The target, dCTP deaminase, posed a mixed chemical problem at this site. Exposed hydrocarbon side chains lay beside arginines, asparagines and loop backbone, so a binder had to cover a greasy patch without stranding the polar groups around it.

Target sequence: MALSDRDIIRAINKREIAIEPFNLENLTPNGYDLTVKEIKIGERTGEEAVEKTRIPKSEWFVISTQEVIKLGLDYAGEIWIRSTYARRGVFGSFGVVDAGFEGELTLPFFNSHSPLELKKGDKIVQVVFKKLDSTAFSSYKEKSGKFMHQRGITLD

Starting minibinder sequence: SKKEKKEKLKLFKKQGKAFIKKTRKILKEHNNSEEAREYVRELSEVLFQQWPEEVKEALKKVL

This is the structural model for those sequences.
């Protein structure tokens, strides 16, 4: 089932998951808000978003998260765009964060309606943690591993 | 470097003060209930695990 804020705190304290760094202001009742580190717009090389970065309308962009997420084999993560951006016509196409994953996330978006400004530290998605009914037999490293320990925008 | 350590310590102290302010608000809003106190204790464990020992000692004197 999905973890509440209390469940997330307990799972971190038991070292079953990790969110590094952990910021209290990012904890939600049922998830944790993740923040922008780097931004890549279209074909451009990604770079750290120190100041406001303008993303034109009708533009594909990718971000990396400042947070490193680590999941034990009893957990998966689901990534949801925050409603602030969804209501502005920003679309995300996110996968599941598999059990056993460790790394920063690379998250792709499409900005459909109007120019968008983003900067390092902006909360753009929320991760919802799901506890698996059984410990995963196959970990992310064993099945895929392609983005294990990734840092920054990784599209490979 | 010593400069990077000093700046990092200042950042952690600022985060500790923000934590104290937030947790006092939580306790007040929940009438200092036993459930609210337990939540604050569990939350403090998460934050203390990531802070350097000198920051933890400084914050214990305030808490």
């Amino acid at each position: 089932m999905a973890l509440s804020d209390r469940d997330i705190i307990r799972a971190i304290n038991k070292r079953e998951i990790a969110i590094e760094p952990f910021n209290l202001e990012n904890l939600t009742p049922n998830g944790y808000d993740l923040t922008v580190k780097e931004i890549k717009i279209g074909e451009r090389t990604g770079e750290e978003a120190v100041e406001k970065t303008r993303i034109p309308k009708s533009e594909w962009f990718v971000i990396s998260t400042q947070e490193v997420i680590k999941l034990g084999l009893d957990y998966a993560g689901e990534i949801w765009i925050r409603s602030t951006y969804a209501r502005r016509g920003v679309f995300g196409s996110f996968g599941v964060v598999d059990a056993g994953f460790e790394g920063e996330l690379t998250l792709p978006f499409f900005n459909s309606h109007s120019p968008l400004e983003l900067k390092k530290g902006d909360k753009i998605v929320q991760v919802v943690f799901k506890k698996l009914d059984s410990t995963a037999f196959s970990s992310y490293k064993e099945k895929s591993g392609k983005f294990m320990h990734q840092r920054g925008i990784t599209l490979d | 470097s010593k400069k990077e350590k000093k700046e990092k310590l200042k950042l952690f102290k600022k985060q500790g003060k923000a934590f104290i302010k937030k947790t006092r608000k939580i306790l007040k809003e929940h009438n200092n209930s036993e459930e609210a106190r337990e939540y604050v204790r569990e939350l403090s464990e998460v934050l203390f695990q990531q802070w350097p020992e000198e920051v933890k000692e400084a914050l214990k004197k305030v808490l």

Initially, the binder's second helix lay across the target's Ile9, Ile12, Phe22 and Leu24, with glutamates reaching to the target's Arg6 and Arg10. Each design was built on the best one so far, called the reference, and compared with it. All structures and binding effects were computed, and none was tested experimentally.

## Design 1: E45Y/Q50Y

E45Y/Q50Y replaced two polar residues in the second helix. Glu45 had hydrogen-bonded to the target's Asn13, while Gln50 had rested on the target's Phe22 and hydrogen-bonded to its backbone. The predicted binding outlook was negative. No reliable bound arrangement emerged, and although the bulky rings may have fitted poorly, neither could be singled out.

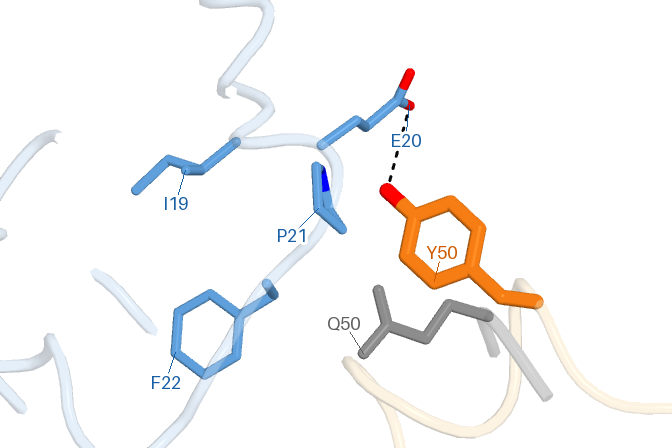
Q50Y near the target's Ile19, Glu20, Pro21 and Phe22, with the old side chain gray, the new one orange and target residues blue. Only one of the repeated predictions is pictured each time, with dashes for its possible hydrogen bonds; some don't hold up in repeat predictions, and the text doesn't count them.

## Design 2: E53D

E53D shortened a third-helix glutamate that had no lasting target contact. The expected effect was that binding became neither stronger nor weaker. Asp53 also stayed clear, which probably explained the tolerance. Elsewhere, the binder's Glu45 exchanged its hydrogen bond to the target's Asn13 for simple contact.

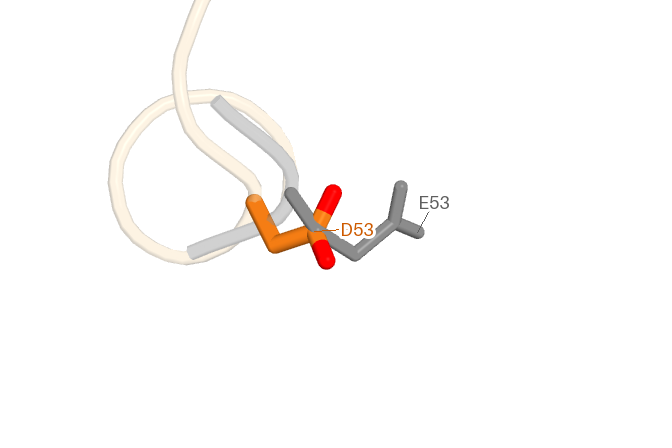
E53D, with no target residue close enough to draw.

## Design 3: E35Y/Y39E

E35Y/Y39E swapped an acid and a ring along the second helix. Glu35 had formed a salt bridge with the target's Arg6, and Tyr39 had lain against that arginine and the target's Ile9. The variant showed reduced predicted binding, and the complex could not be modeled with confidence. Glutamate may have been a poor cover for isoleucine, but the two changes were not separated.

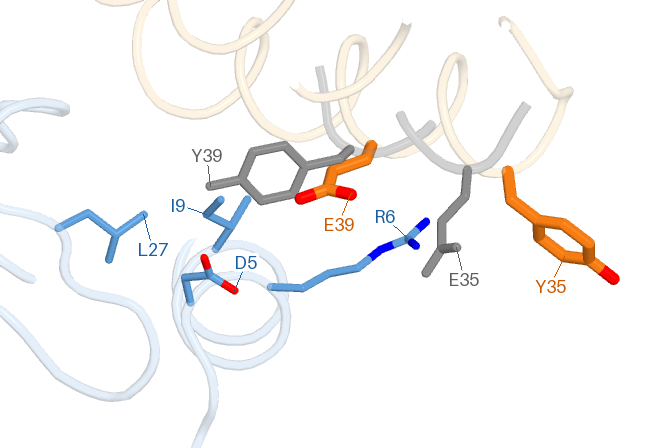
E35Y/Y39E beside the target's Asp5, Arg6, Ile9 and Leu27.

## Design 4: E45L

E45L put a nonpolar side chain in place of the glutamate hydrogen-bonded to the target's Asn13. The computed outlook was neutral. Leu45 only grazed that asparagine, and the binder's Gln50 gained contact with the target's Pro21. The hydrogen bond apparently added little, as is common where water competes for both partners.

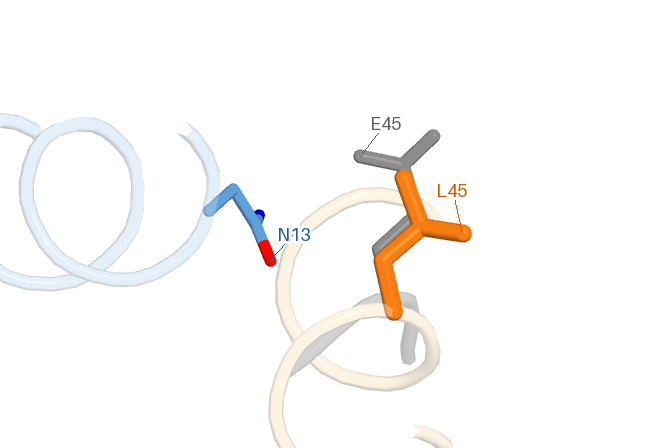
E45L beside the target's Asn13.

## Design 5: E38D

E38D shortened the acid that paired with the target's Arg10. Binding was expected to stay about level. Asp38 lost the salt bridge and merely brushed the target's Arg6, while the binder's Phe19 settled against the target's Leu24. Perhaps the binder's Glu42, also paired with that Arg10, made the lost bridge redundant.

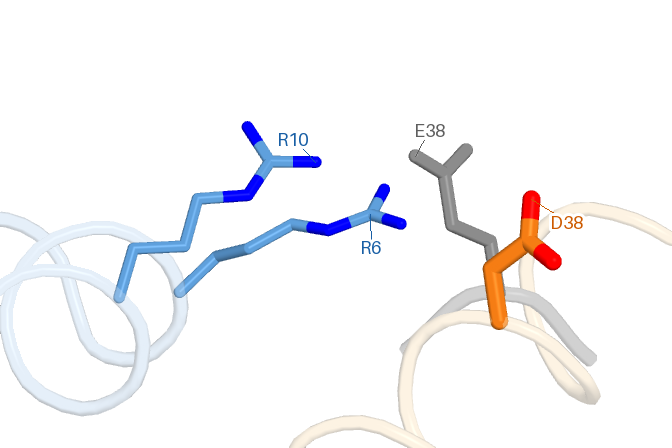
E38D near the target's Arg6 and Arg10.

## Design 6: F19M/E35V

F19M/E35V changed both main helices. Phe19 had skimmed the target's Leu24, and Glu35 had paired with the target's Arg6. The variant showed essentially unchanged binding in the model. Met19 nestled against that leucine, whereas Val35 hardly reached the arginine. Either both changes mattered little or a gain offset a loss.

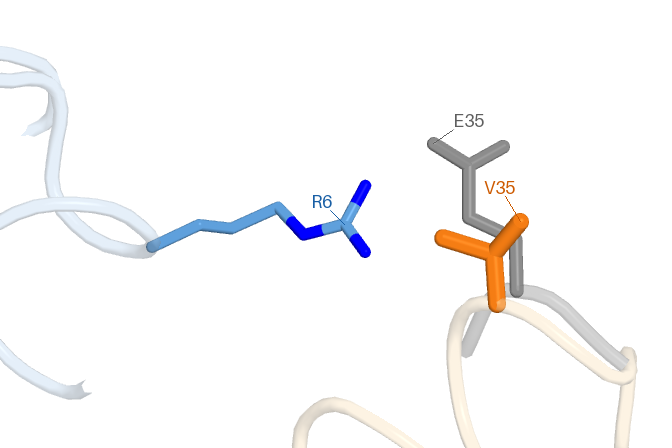
E35V beside the target's Arg6.

## Design 7: L47I

L47I moved the branch point of a second-helix side chain resting on the target's Phe22. The predicted outlook was neutral. Ile47 kept the contact, suggesting that either hydrocarbon shape could cover the ring. The starting design remained the reference.

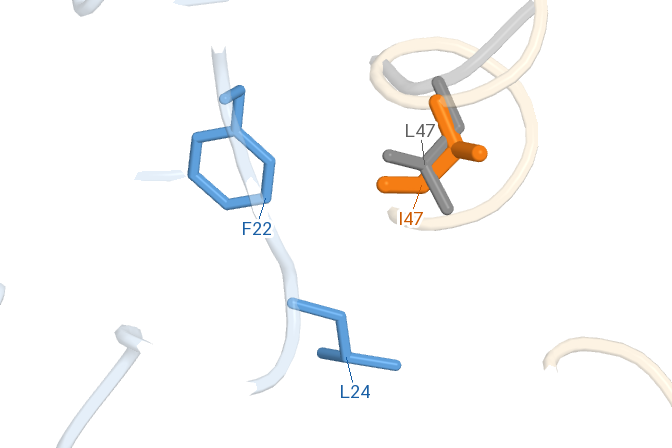
L47I near the target's Phe22 and Leu24.

## Design 8: Q15N/Q49K

Q15N/Q49K replaced two glutamines. Gln15, in the first helix, had made no persistent contact, while Gln49, in the second, had hydrogen-bonded to the target's Asn13. The predicted effect was much stronger binding, and this design became the reference.

Asn15 hydrogen-bonded to the backbone of the target's Phe22 and Leu24. Along the same helix, Leu11 met the target's Asn23, and Ala18 met the target's Leu24 and Glu25. Lys49 sat near the target's Arg15, a normally unfavorable pairing of like charges. The binder also lost Glu38's salt bridge, Glu45's hydrogen bond and Leu43's contact with the target's Phe22. Anchoring the first helix plausibly outweighed these costs, though this design alone could not divide the credit.

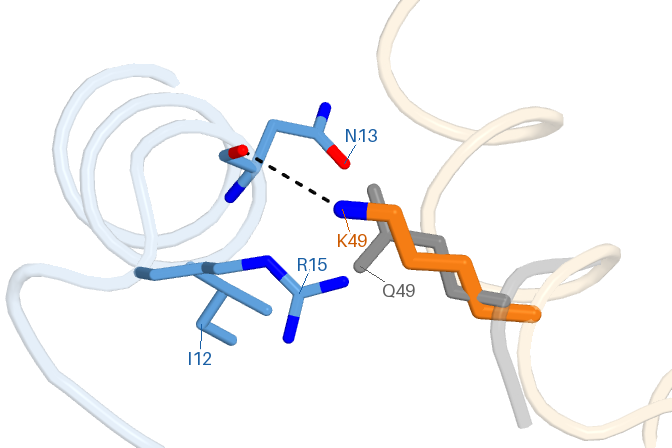
Q49K near the target's Ile12, Asn13 and Arg15.

## Design 9: F19H/E45D

F19H/E45D altered Phe19, which had lightly touched the target's Leu24, and Glu45, which now leaned on the target's Asn13. The variant showed sharply reduced predicted binding, with no dependable placement on the target. Histidine is more polar than phenylalanine, and aspartate favors helices less than glutamate, so either might have unsettled the binder. The modest original contacts did not explain so large a loss.

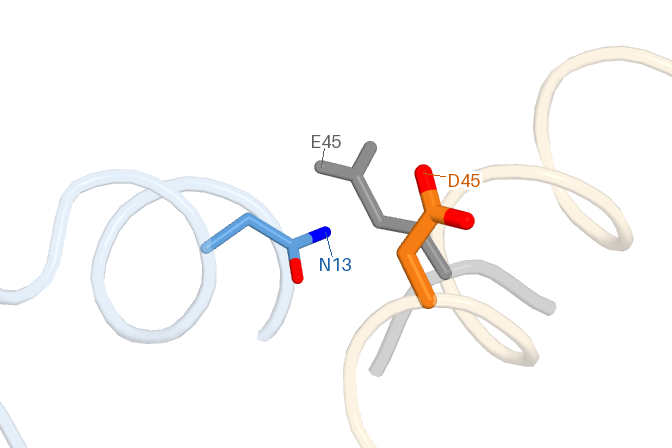
E45D beside the target's Asn13.

## Design 10: I20R

I20R placed a charge at a first-helix position with no regular target contact. The computed outlook was positive, and the change was carried into the reference. Arg20 made no steady contact either, and the only addition was the binder's Lys3 approaching the target's like-charged Lys120. The contacts did not account for the gain.

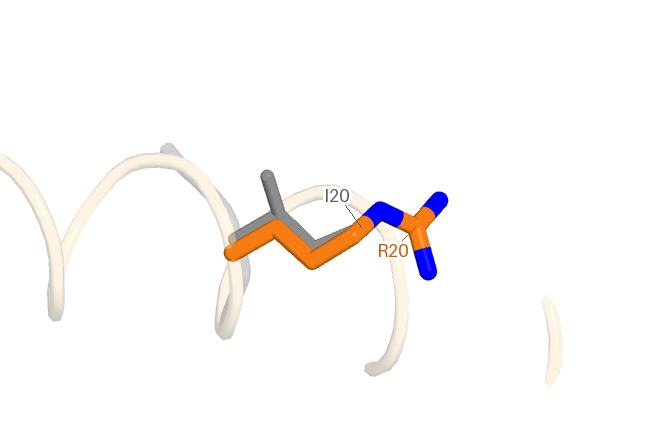
I20R, with no target residue within drawing range.

## Design 11: N15Q/K17R

N15Q/K17R altered the first helix, where Asn15 had bonded to the backbone of the target's Phe22 and Leu24, and Lys17 had lacked a stable partner. The predicted effect was far weaker binding. Neither new residue held a contact, and the binder's Leu11 left the target's Pro21 and Asn23. The lost backbone bonds were the natural suspect, although Arg17 could have contributed.

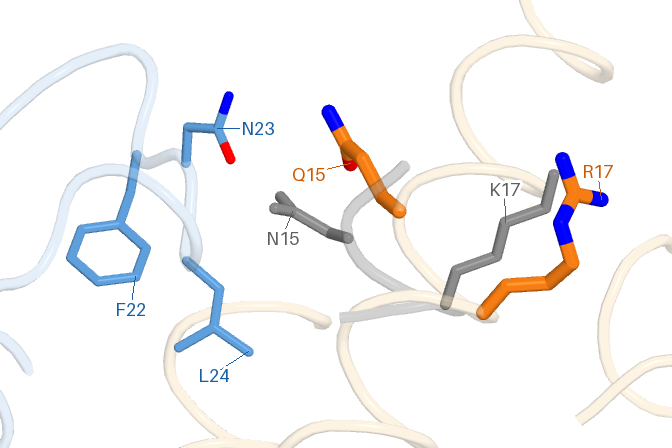
N15Q/K17R near the target's Phe22, Asn23 and Leu24.

## Design 12: E38K

E38K reversed the charge of Glu38, which in the current reference again paired with the target's Arg10. The variant showed about the same predicted binding, even though Lys38 placed a positive charge near that arginine. Together with E38D, this suggested that the salt bridge was dispensable.

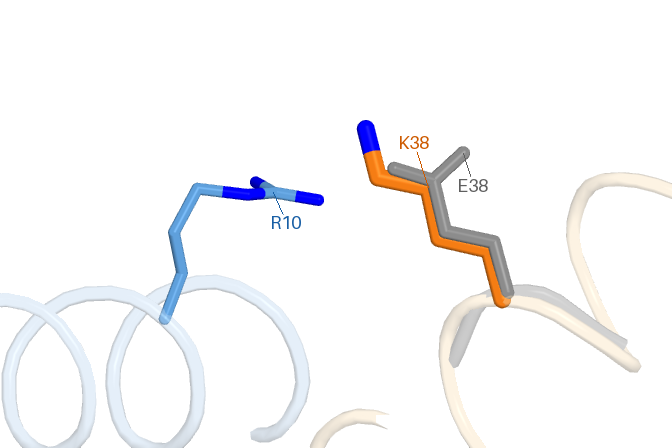
E38K beside the target's Arg10.

## Design 13: L43E/L47I

L43E/L47I changed two central leucines. Leu43 had covered the target's Ile9 and Leu24, and Leu47 the target's Phe22 and Leu24. The predicted outlook was strongly negative. Glu43 retained both neighbors, while Ile47 kept only the leucine. Burying a carboxylate among hydrocarbons was the likelier cause, since L47I alone had been tolerated, albeit in the starting design.

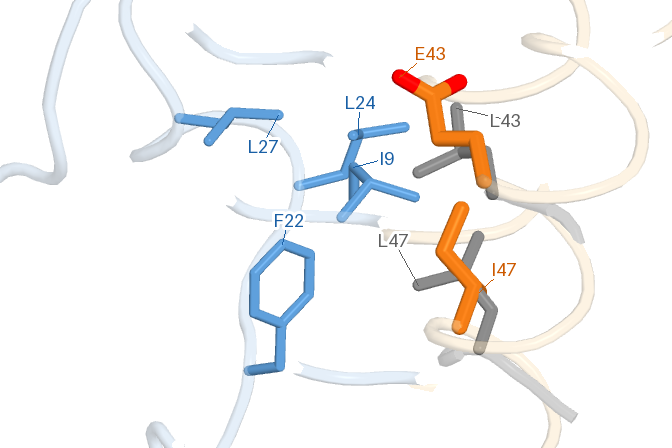
L43E/L47I near the target's Ile9, Phe22, Leu24 and Leu27.

## Design 14: N15Q

N15Q, now alone, added one methylene to the residue bonded to the backbone of the target's Phe22 and Leu24. Binding was expected to become much weaker. Gln15 found no lasting partner, and the binder's Leu11 again lost the target's Pro21 and Asn23. This isolated the importance of Asn15. Both residues carry an amide, but apparently only the shorter one positioned it to meet the loop backbone.

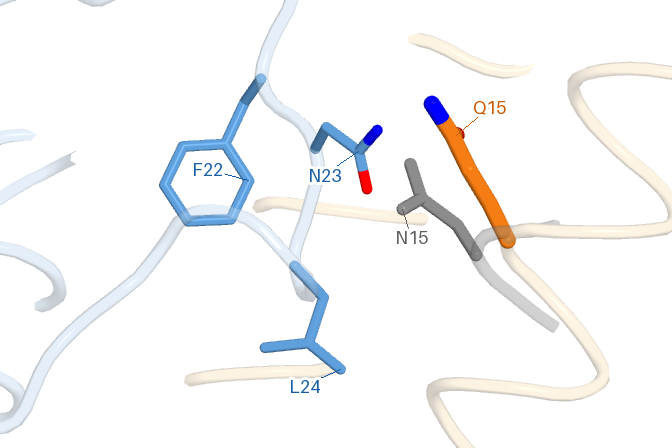
N15Q beside the target's Phe22, Asn23 and Leu24.

## Design 15: L43F

L43F enlarged the side chain lying against the target's Ile9 and Leu24. The variant showed greatly reduced binding in the model. Phe43 touched the same residues, so contacts alone offered no explanation. Taken with design 13, the result suggested that this space needed leucine's size and shape as well as its nonpolar character.

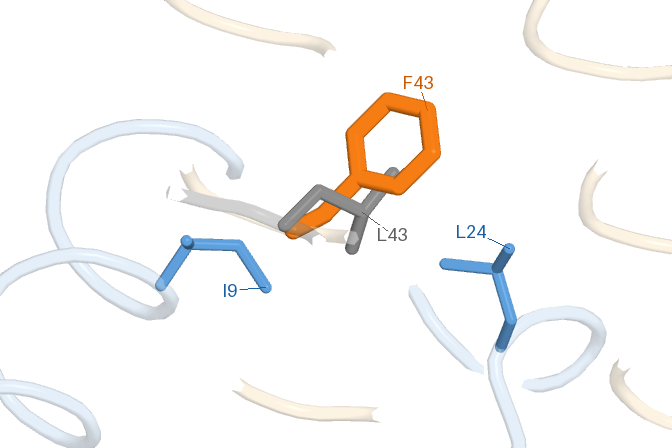
L43F against the target's Ile9 and Leu24.

## Design 16: K49Y

K49Y removed the positive charge that sat near the target's Arg15. The computed outlook was negative. Tyr49 made no consistent contact, so relieving the apparent repulsion brought no net benefit. Lysine may have better suited an exposed helical position, but the contacts left the reason open.

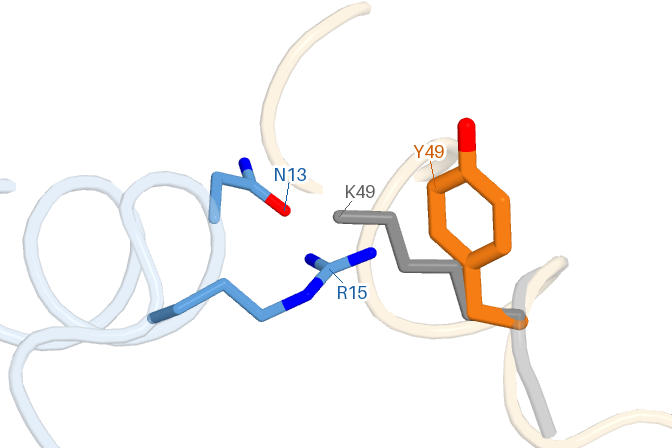
K49Y near the target's Asn13 and Arg15.

## Design 17: A18L

A18L enlarged a first-helix residue touching the target's Leu24 and Glu25. The expected effect on binding was negligible. Leu18 kept both contacts, and the binder's Lys14 gained a salt bridge to that glutamate. There seemed to be room for extra bulk but no reward for it.

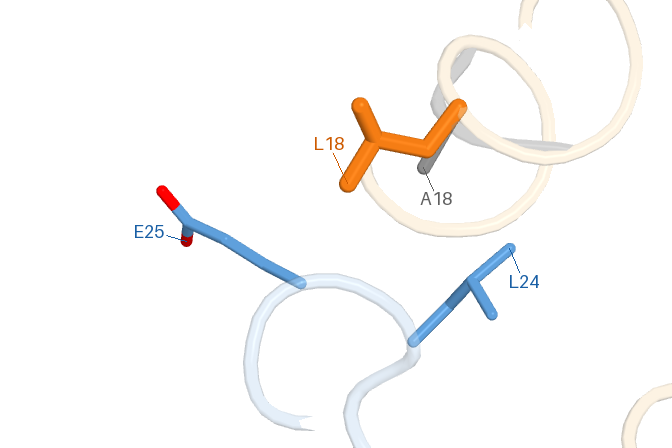
A18L beside the target's Leu24 and Glu25.

## Design 18: K6R

K6R exchanged basic residues at a first-helix position without an enduring target contact. The variant showed little difference in predicted binding. The new arginine also stayed unengaged, while the target's Glu25 touched the binder's Lys14 instead of Ala18. Such shifts at the rim apparently mattered little.

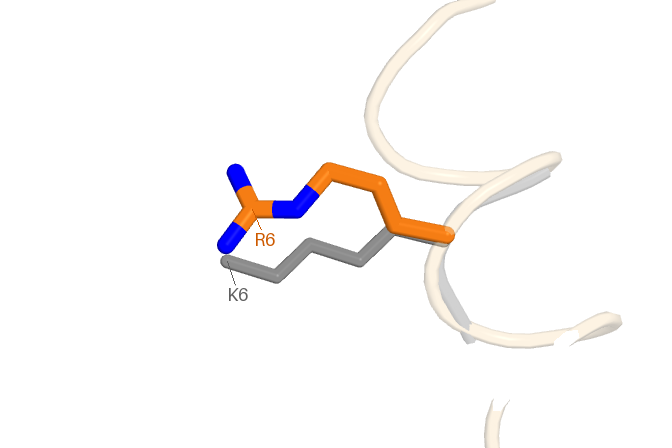
K6R, with no target residue near enough to show.

## Design 19: V46A/Q50M

V46A/Q50M changed Val46, which had contacted the target's Ile9, Ile12 and Phe22, and Gln50, which had touched that phenylalanine and bonded to its backbone. The predicted outlook was neutral. Ala46 kept only the target's Ile9 and gained a hydrogen bond involving backbone with the target's Asn13. Met50 lay against the phenylalanine without a hydrogen bond, possibly making up for the smaller alanine.

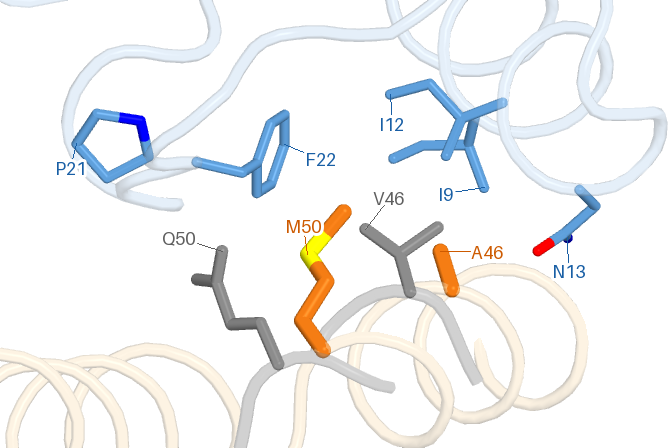
V46A/Q50M near the target's Ile9, Ile12, Asn13, Pro21 and Phe22.

## What the predictions favored

The best overall was design 10, carrying Q15N/I20R/Q49K. It had a confidently modeled interface and far better predicted binding than the start.

Final sequence: SKKEKKEKLKLFKKNGKAFRKKTRKILKEHNNSEEAREYVRELSEVLFKQWPEEVKEALKKVL

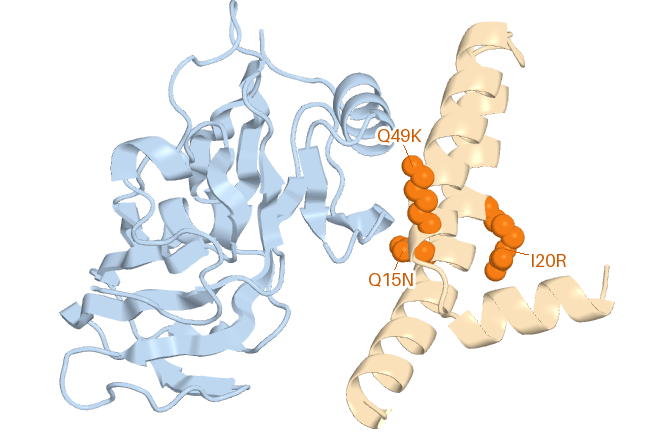
The final complex, with the target pale blue, the binder pale orange and side chains that differ from the start as orange spheres.

The predictions favored two features above all: a short amide, the binder's Asn15, bonded to the backbone of the target's Phe22 and Leu24, and a medium-sized hydrocarbon, the binder's Leu43, against the target's Ile9 and Leu24. The binder's Tyr39, Val46 and Leu47 completed the nonpolar cover, with some latitude at positions 46 and 47. Its Arg20 was preferred to isoleucine and its Lys49 to tyrosine, for reasons the contacts did not reveal.

The binder's Glu35, Glu38 and Glu42 complemented the target's arginines, but the first two appeared replaceable and the third was never varied. The predictions argued against lengthening the amide at binder position 15, putting a ring or probably a charge at position 43, and making the paired changes E45Y/Q50Y, E35Y/Y39E or F19H/E45D. Overall, they favored exact fit at the loop backbone and greasy center over extra salt bridges at the edge.